Client: What surface does this nanobody cover on its target, an ANTAR domain-containing protein from Streptomyces?

The target sequence is: MTSEASERRAVQEPYEAELSKTRLEDENLQLKQAVLSHATVDQAIGVIVALGGLAPGRSWDVLREVSQRTNIKLRHVAELIIDWAQTGDLPRDIREELESRLRQAKCRVGGGNGAP

The starting nanobody is: QVQLVETGGGLVQPGGSLRLSCTASGFTFSKSFMNWVRQAPGKGLEWLSGIGSKGKRIYYADSVKGRFTISRDNAKNTLYLQMNSLQPDDTAVYFCAKARPSIYDSGRLIYIPDYWGQGTQVTVSS

Here is the predicted structure of the unmutated complex.
Amino acid sequence: MTSEASERRAVQEPYEAELSKTRLEDENLQLKQAVLSHATVDQAIGVIVALGGLAPGRSWDVLREVSQRTNIKLRHVAELIIDWAQTGDLPRDIREELESRLRQAKCRVGGGNGAP
Amino acid sequence: QVQLVETGGGLVQPGGSLRLSCTASGFTFSKSFMNWVRQAPGKGLEWLSGIGSKGKRIYYADSVKGRFTISRDNAKNTLYLQMNSLQPDDTAVYFCAKARPSIYDSGRLIYIPDYWGQGTQVTVSS
């Protein structure tokens, strides 16, 4: 039935398939992490849209500006905002900067600054 | 069944102090943003203070900043409000509240109570 050579080929073929499977699994993990990273930023934008009443583009600008002015990575600011929406916890410096950006963004919407 | 029970209210002279307590049950207190709100006679609800789930992030309304101190003991499922330098304008029913975060029209981050207790009366009068 099965010879020694056939078993060795079978074992070697599963090893090569295992290595290819591992590479695909690593690529899938990297893609999932990239999607989750974008989803995290999108979720924070959604928090600002839903609670702040700003269009998505303006909400994106708020999030980006908070990250830039605090020198905290965008993904981490997004995580902090999502956590705040659930627990109410937000570092004071982030809270103050977020409120400043929101006030400025809402003034532009309601005030006609830069209106045609 | 969410329950919030406030105690410690009473009559106090201007300049006096009171400490309010709120015992919570029916939800995971240690994971919740907790607040004190008050309602003066004939007025709407006024948010006073909030405290994050771990007791590290603390927020106050300008009207009470420096005079009131919020704290929590997660082991006892209890929220506290130390009120000093009380004035007649502080007369109100005080509520312990579980709140959700939100954003006001001005861009200010606020907390909206979605569960609160029966309240405890605080009266500041000479």

Consultant: It covers a patch of neighbouring helices and a short connecting loop, where hydrophobic side chains, charged groups and exposed backbone lie close together. All structures and binding effects here are inferred by computation, not observed in experiments. Numbering is sequential along each chain, with no antibody scheme.

Client: Is Arg108Gly, in the binder's CDR3 loop, bad news for binding?

Consultant: No, it is predicted to be neither good nor bad, so the parent sequence, our best so far, stays. Arg108 only grazes target Glu99, and glycine grazes Glu99 and Arg103. Binder Tyr111 loses a hydrogen bond to target Trp84 at no evident cost. The long arginine side chain seems to contribute little.

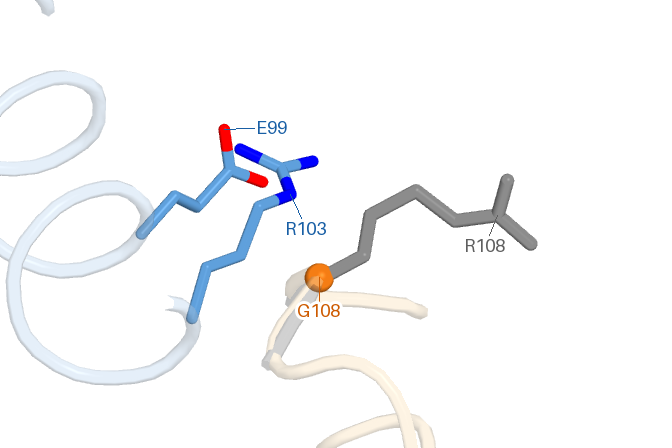
Arg108Gly beside target Glu99 and Arg103, with the old side chain gray, the new residue orange and target residues blue. Only one of the repeated predictions is pictured each time, with dashes for its possible hydrogen bonds; some don't hold up in repeat predictions, and the text doesn't count them.

Client: Would the CDR3 mutant Ile103Val bind less well than the parent sequence?

Consultant: Yes, less well, by prediction. Ile103 nestles against target Leu51, Gly52, Trp84 and Leu102. With valine, no reliable binding arrangement emerges. Valine is just a carbon smaller, which suggests that this hydrophobic patch needs isoleucine's full reach.

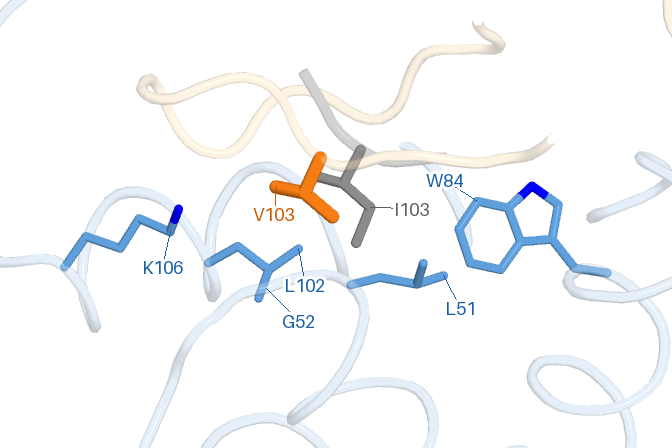
Ile103Val among target Leu51, Gly52, Trp84, Leu102 and Lys106.

Client: Assuming Leu109Lys were built, also in CDR3, would it beat the parent sequence?

Consultant: Probably not; it is expected to fall far short. Leu109 rests against target Trp84, Arg95, Leu98 and Glu99, while its backbone hydrogen-bonds to Arg95 and Glu99. The mutant cannot be placed with confidence, plausibly because lysine brings a charge where leucine covers nonpolar surface.

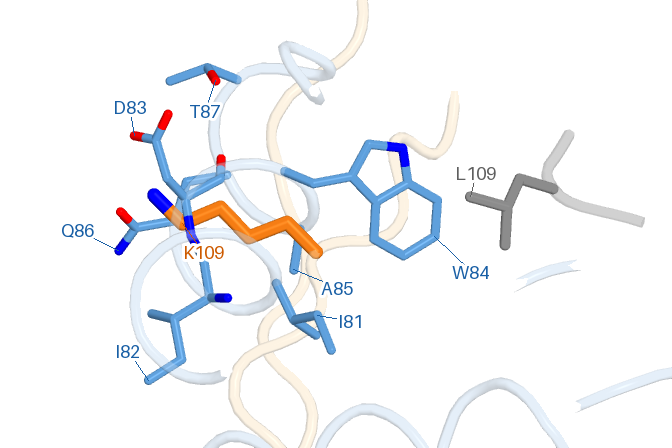
Leu109Lys laid onto the parent sequence's pose, with target residues Ile81 through Thr87.

Client: Predict the effect of Phe33Leu, in CDR1, on complex formation.

Consultant: It is predicted to leave complex formation about unchanged. Phe33 lies against target Thr87 and Gly88, while leucine keeps only Gly88, and binder Tyr111 loses its hydrogen bond to target Trp84. The aromatic ring appears dispensable, but with no gain, Phe33 stays.

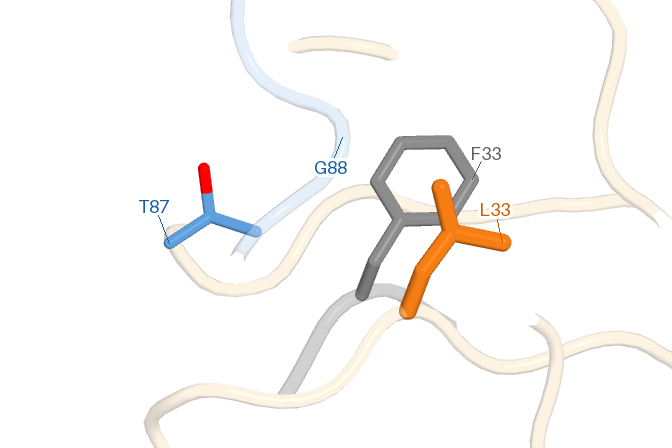
Phe33Leu next to target Thr87 and Gly88.

Client: Is Ser53Tyr, in CDR2, neutral as far as binding goes?

Consultant: No, it is computed to be highly detrimental. Ser53 hydrogen-bonds to target Asp89 through both backbone and side chain. The tyrosine mutant has no dependable fit, perhaps because its ring is too bulky so near the target's loop.

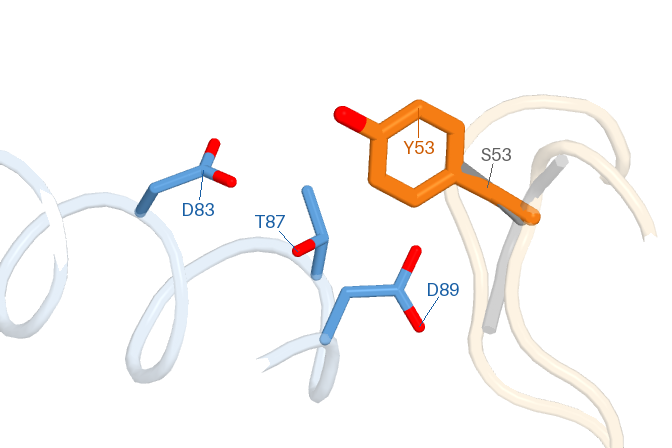
Ser53Tyr with target Asp83, Thr87 and Asp89.

Client: Claim: the Ser53Gly mutant binds better than the parent sequence. Agree or disagree?

Consultant: Agree, it is predicted to bind better, and it becomes the parent sequence. Glycine gives up the side-chain hydrogen bond, keeps the backbone bond to target Asp89, and adds a backbone-to-backbone bond with target Thr87. Next door, binder Lys54 gains a salt bridge to target Asp83, plus packing and a backbone hydrogen bond with Asp89. Glycine's small size and flexibility probably let CDR2 settle closer.

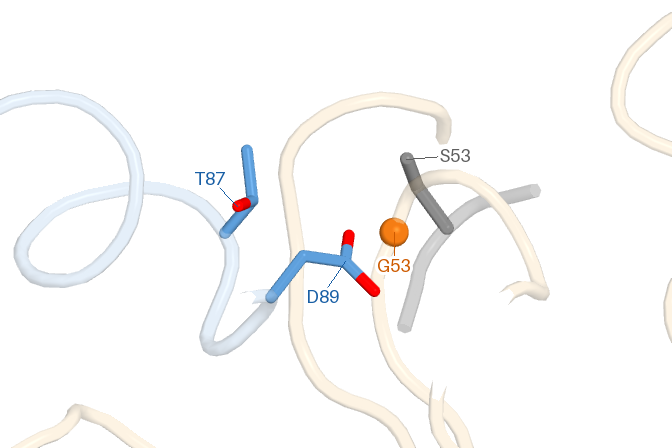
Ser53Gly with target Thr87 and Asp89.

Client: Is Pro101Ala, in CDR3, bad news for binding?

Consultant: Yes, the prediction is bad news. Alanine touches target Trp84 and Ala85, as proline does, but binder Gly53 loses its hydrogen bond to target Asp89, and binder Lys54 no longer packs there. Proline's rigid ring may help seat the binder in a way that also serves CDR2.

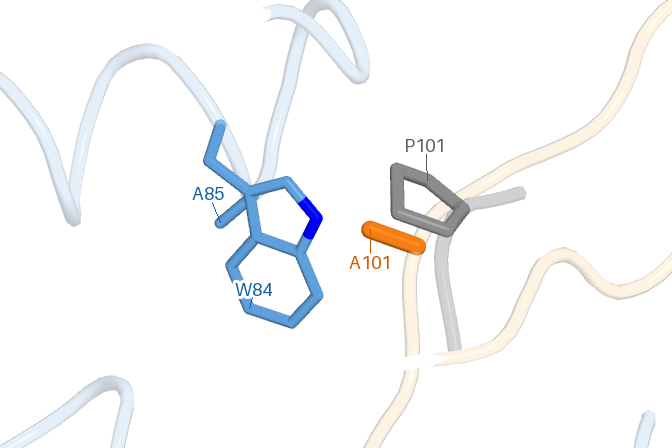
Pro101Ala near target Trp84 and Ala85, with the old binder laid onto the new pose.

Client: Would the Gly53Arg mutant bind less well than the parent sequence?

Consultant: Yes, far less well, as modelled. Gly53 holds its backbone against target Thr87 and Asp89, whereas arginine yields no trustworthy complex. With glycine ahead of serine, and tyrosine and arginine both faring badly, limited room is the likely explanation.

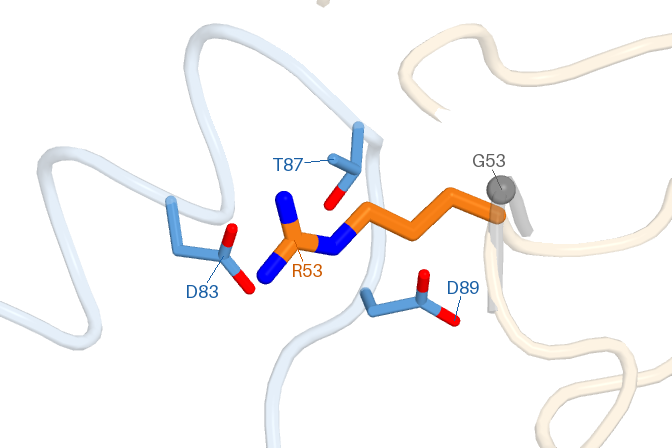
Gly53Arg laid onto the parent sequence's pose, near target Asp83, Thr87 and Asp89.

Client: If the CDR3 mutant Asp105Ala were built, would it beat the parent sequence?

Consultant: Probably not; they are expected to be even, so Asp105 stays. It only brushes target Lys106 and Gly114, and alanine still brushes Lys106. Opposite charges in such glancing contact apparently add little.

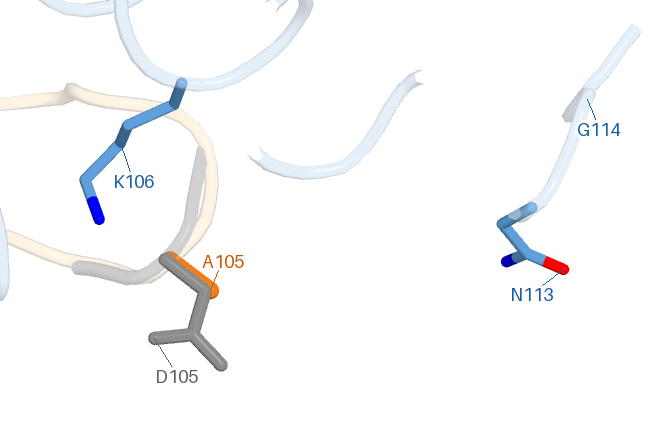
Asp105Ala with target Lys106, Asn113 and Gly114.

Client: Predict what Arg57Ser, in CDR2, does to complex formation.

Consultant: Complex formation is predicted to be strongly favoured, and this mutation joins Ser53Gly in the parent sequence. Arg57 stretches along target Asp89, Leu90, Pro91 and Arg92, hydrogen-bonding to the Leu90 backbone. Serine gives up that packing, still bonds to Leu90, and adds a bond from its own backbone to Asp89. Binder Lys56 also gains a backbone bond to Asp89, and binder Tyr111 now presses on target Trp84. A short polar side chain may let the loops meet more closely, and removing a positive charge beside target Arg92 may help too.

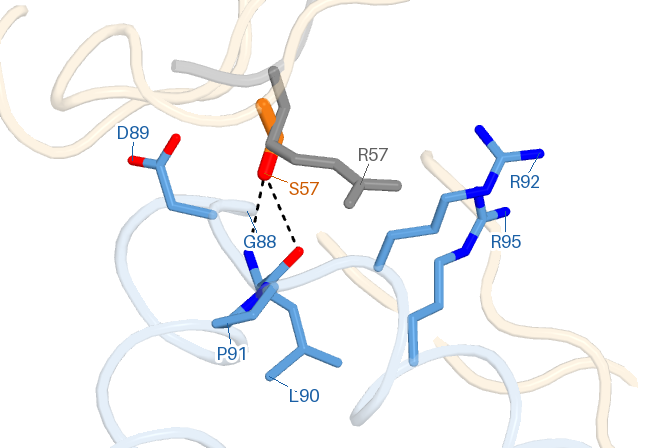
Arg57Ser alongside target Gly88, Asp89, Leu90, Pro91, Arg92 and Arg95.

Client: Is Gly52His, in the binder's CDR2, a neutral change?

Consultant: No, it is predicted to be very detrimental. This glycine only skims target Thr87, Gly88 and Asp89, yet histidine leaves the binder without a convincing placement. A residue with little contact can still matter, here presumably by leaving space for the target's loop.

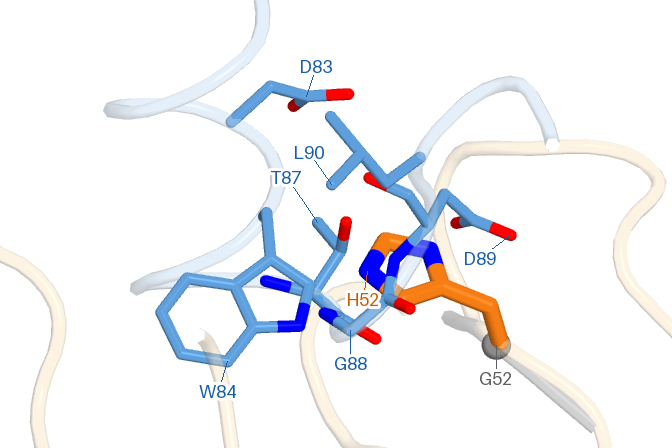
Binder Gly52His laid onto the parent sequence's pose, with target Asp83, Trp84 and Thr87 through Leu90.

Client: Claim: Lys56Arg, also in CDR2, makes a better binder. Agree or disagree?

Consultant: Disagree; computed binding is about equal, and Lys56 stays. Either residue leans on target Asp89 and hydrogen-bonds to it through the binder's backbone, so exchanging one long, positive side chain for another seems to alter little.

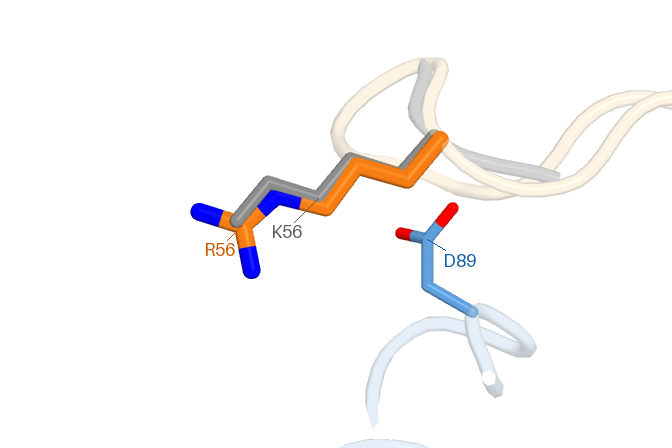
Lys56Arg beside target Asp89.

Client: Is Pro101Leu bad news for binding?

Consultant: Yes, very bad news, by prediction. Leucine keeps proline's contacts with target Trp84 and Ala85 and also reaches Gly88, but binder Tyr111 loses its packing against Trp84. Since both smaller alanine and larger leucine fall short, proline's particular shape and backbone restraint probably matter more than extra contact.

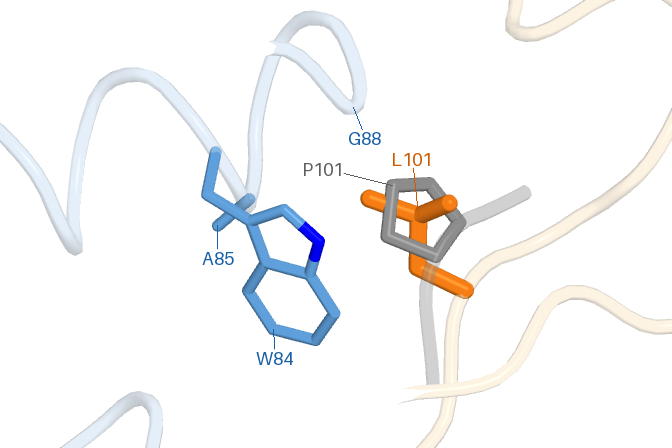
Pro101Leu with target Trp84, Ala85 and Gly88.

Client: Would the CDR3 mutant Tyr104Asp bind less well than the parent sequence?

Consultant: No, it is predicted to bind better, and it becomes the parent sequence. Tyrosine and aspartate both make only marginal contact with target Lys106, so the contacts do not explain the gain. Longer-range attraction to that lysine is one possibility.

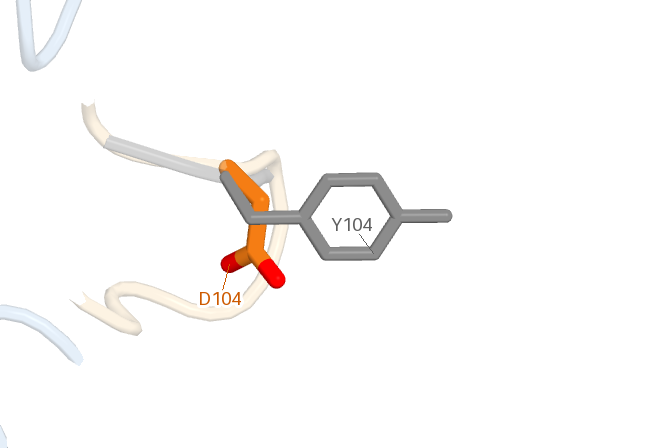
Tyr104Asp, with no target residue close enough to be drawn.

Client: Assuming Asp114Glu were built, in the binder's CDR3, would it beat the parent sequence?

Consultant: Probably not; they are modelled as even, so Asp114 stays. Neither residue keeps any lasting contact with the target, and the charge is unchanged.

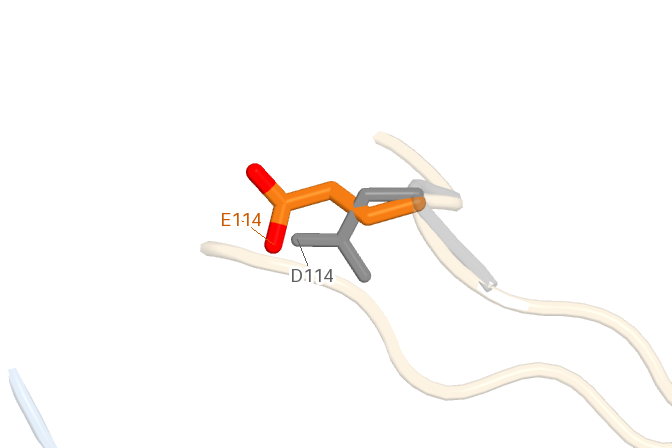
Asp114Glu, with no target residue near enough to appear.

Client: Which design is best overall?

Consultant: The one carrying Ser53Gly, Arg57Ser and Tyr104Asp. It is predicted to bind far better than the starting nanobody, with a confidently modelled interface.

Its sequence is: QVQLVETGGGLVQPGGSLRLSCTASGFTFSKSFMNWVRQAPGKGLEWLSGIGGKGKSIYYADSVKGRFTISRDNAKNTLYLQMNSLQPDDTAVYFCAKARPSIDDSGRLIYIPDYWGQGTQVTVSS

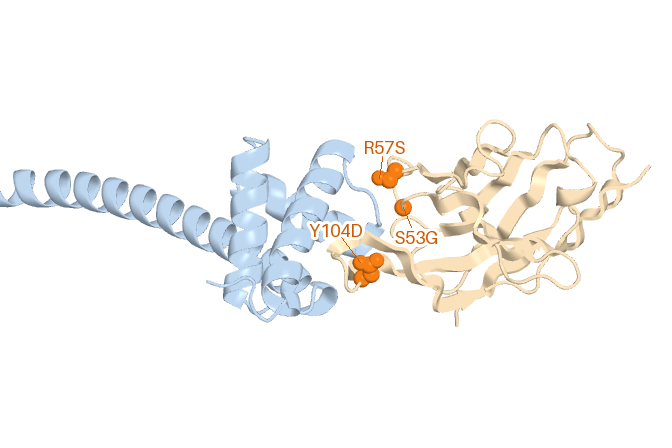
The whole final complex, with the target pale blue, the binder pale orange and side chains that differ from the start as orange spheres.

Client: What does this target want from a binder?

Consultant: The predictions favour a well-fitted hydrophobic cover around target Trp84, supplied by CDR3: rigid proline at 101, isoleucine at 103 and leucine at 109. Binder Tyr111 hydrogen-bonds to target Trp84, Arg95 and the Gly88 backbone, and binder Tyr59 to Arg95, though no mutant tests either tyrosine.

Against the target's loop around Asp89, they favour a CDR2 that can bring its backbone close, with glycine at 52 and 53 and a small, polar serine at 57. In that arrangement, binder Lys54 pairs with target Asp83. At the edge, aspartate is preferred to tyrosine at binder position 104, for uncertain reasons, while positions 33, 56, 105, 108 and 114 tolerate the mutations tried.

For predicted binding, avoid bulky side chains at binder positions 52 and 53, arginine at 57, replacing Pro101, shortening Ile103, and a positive charge at 109.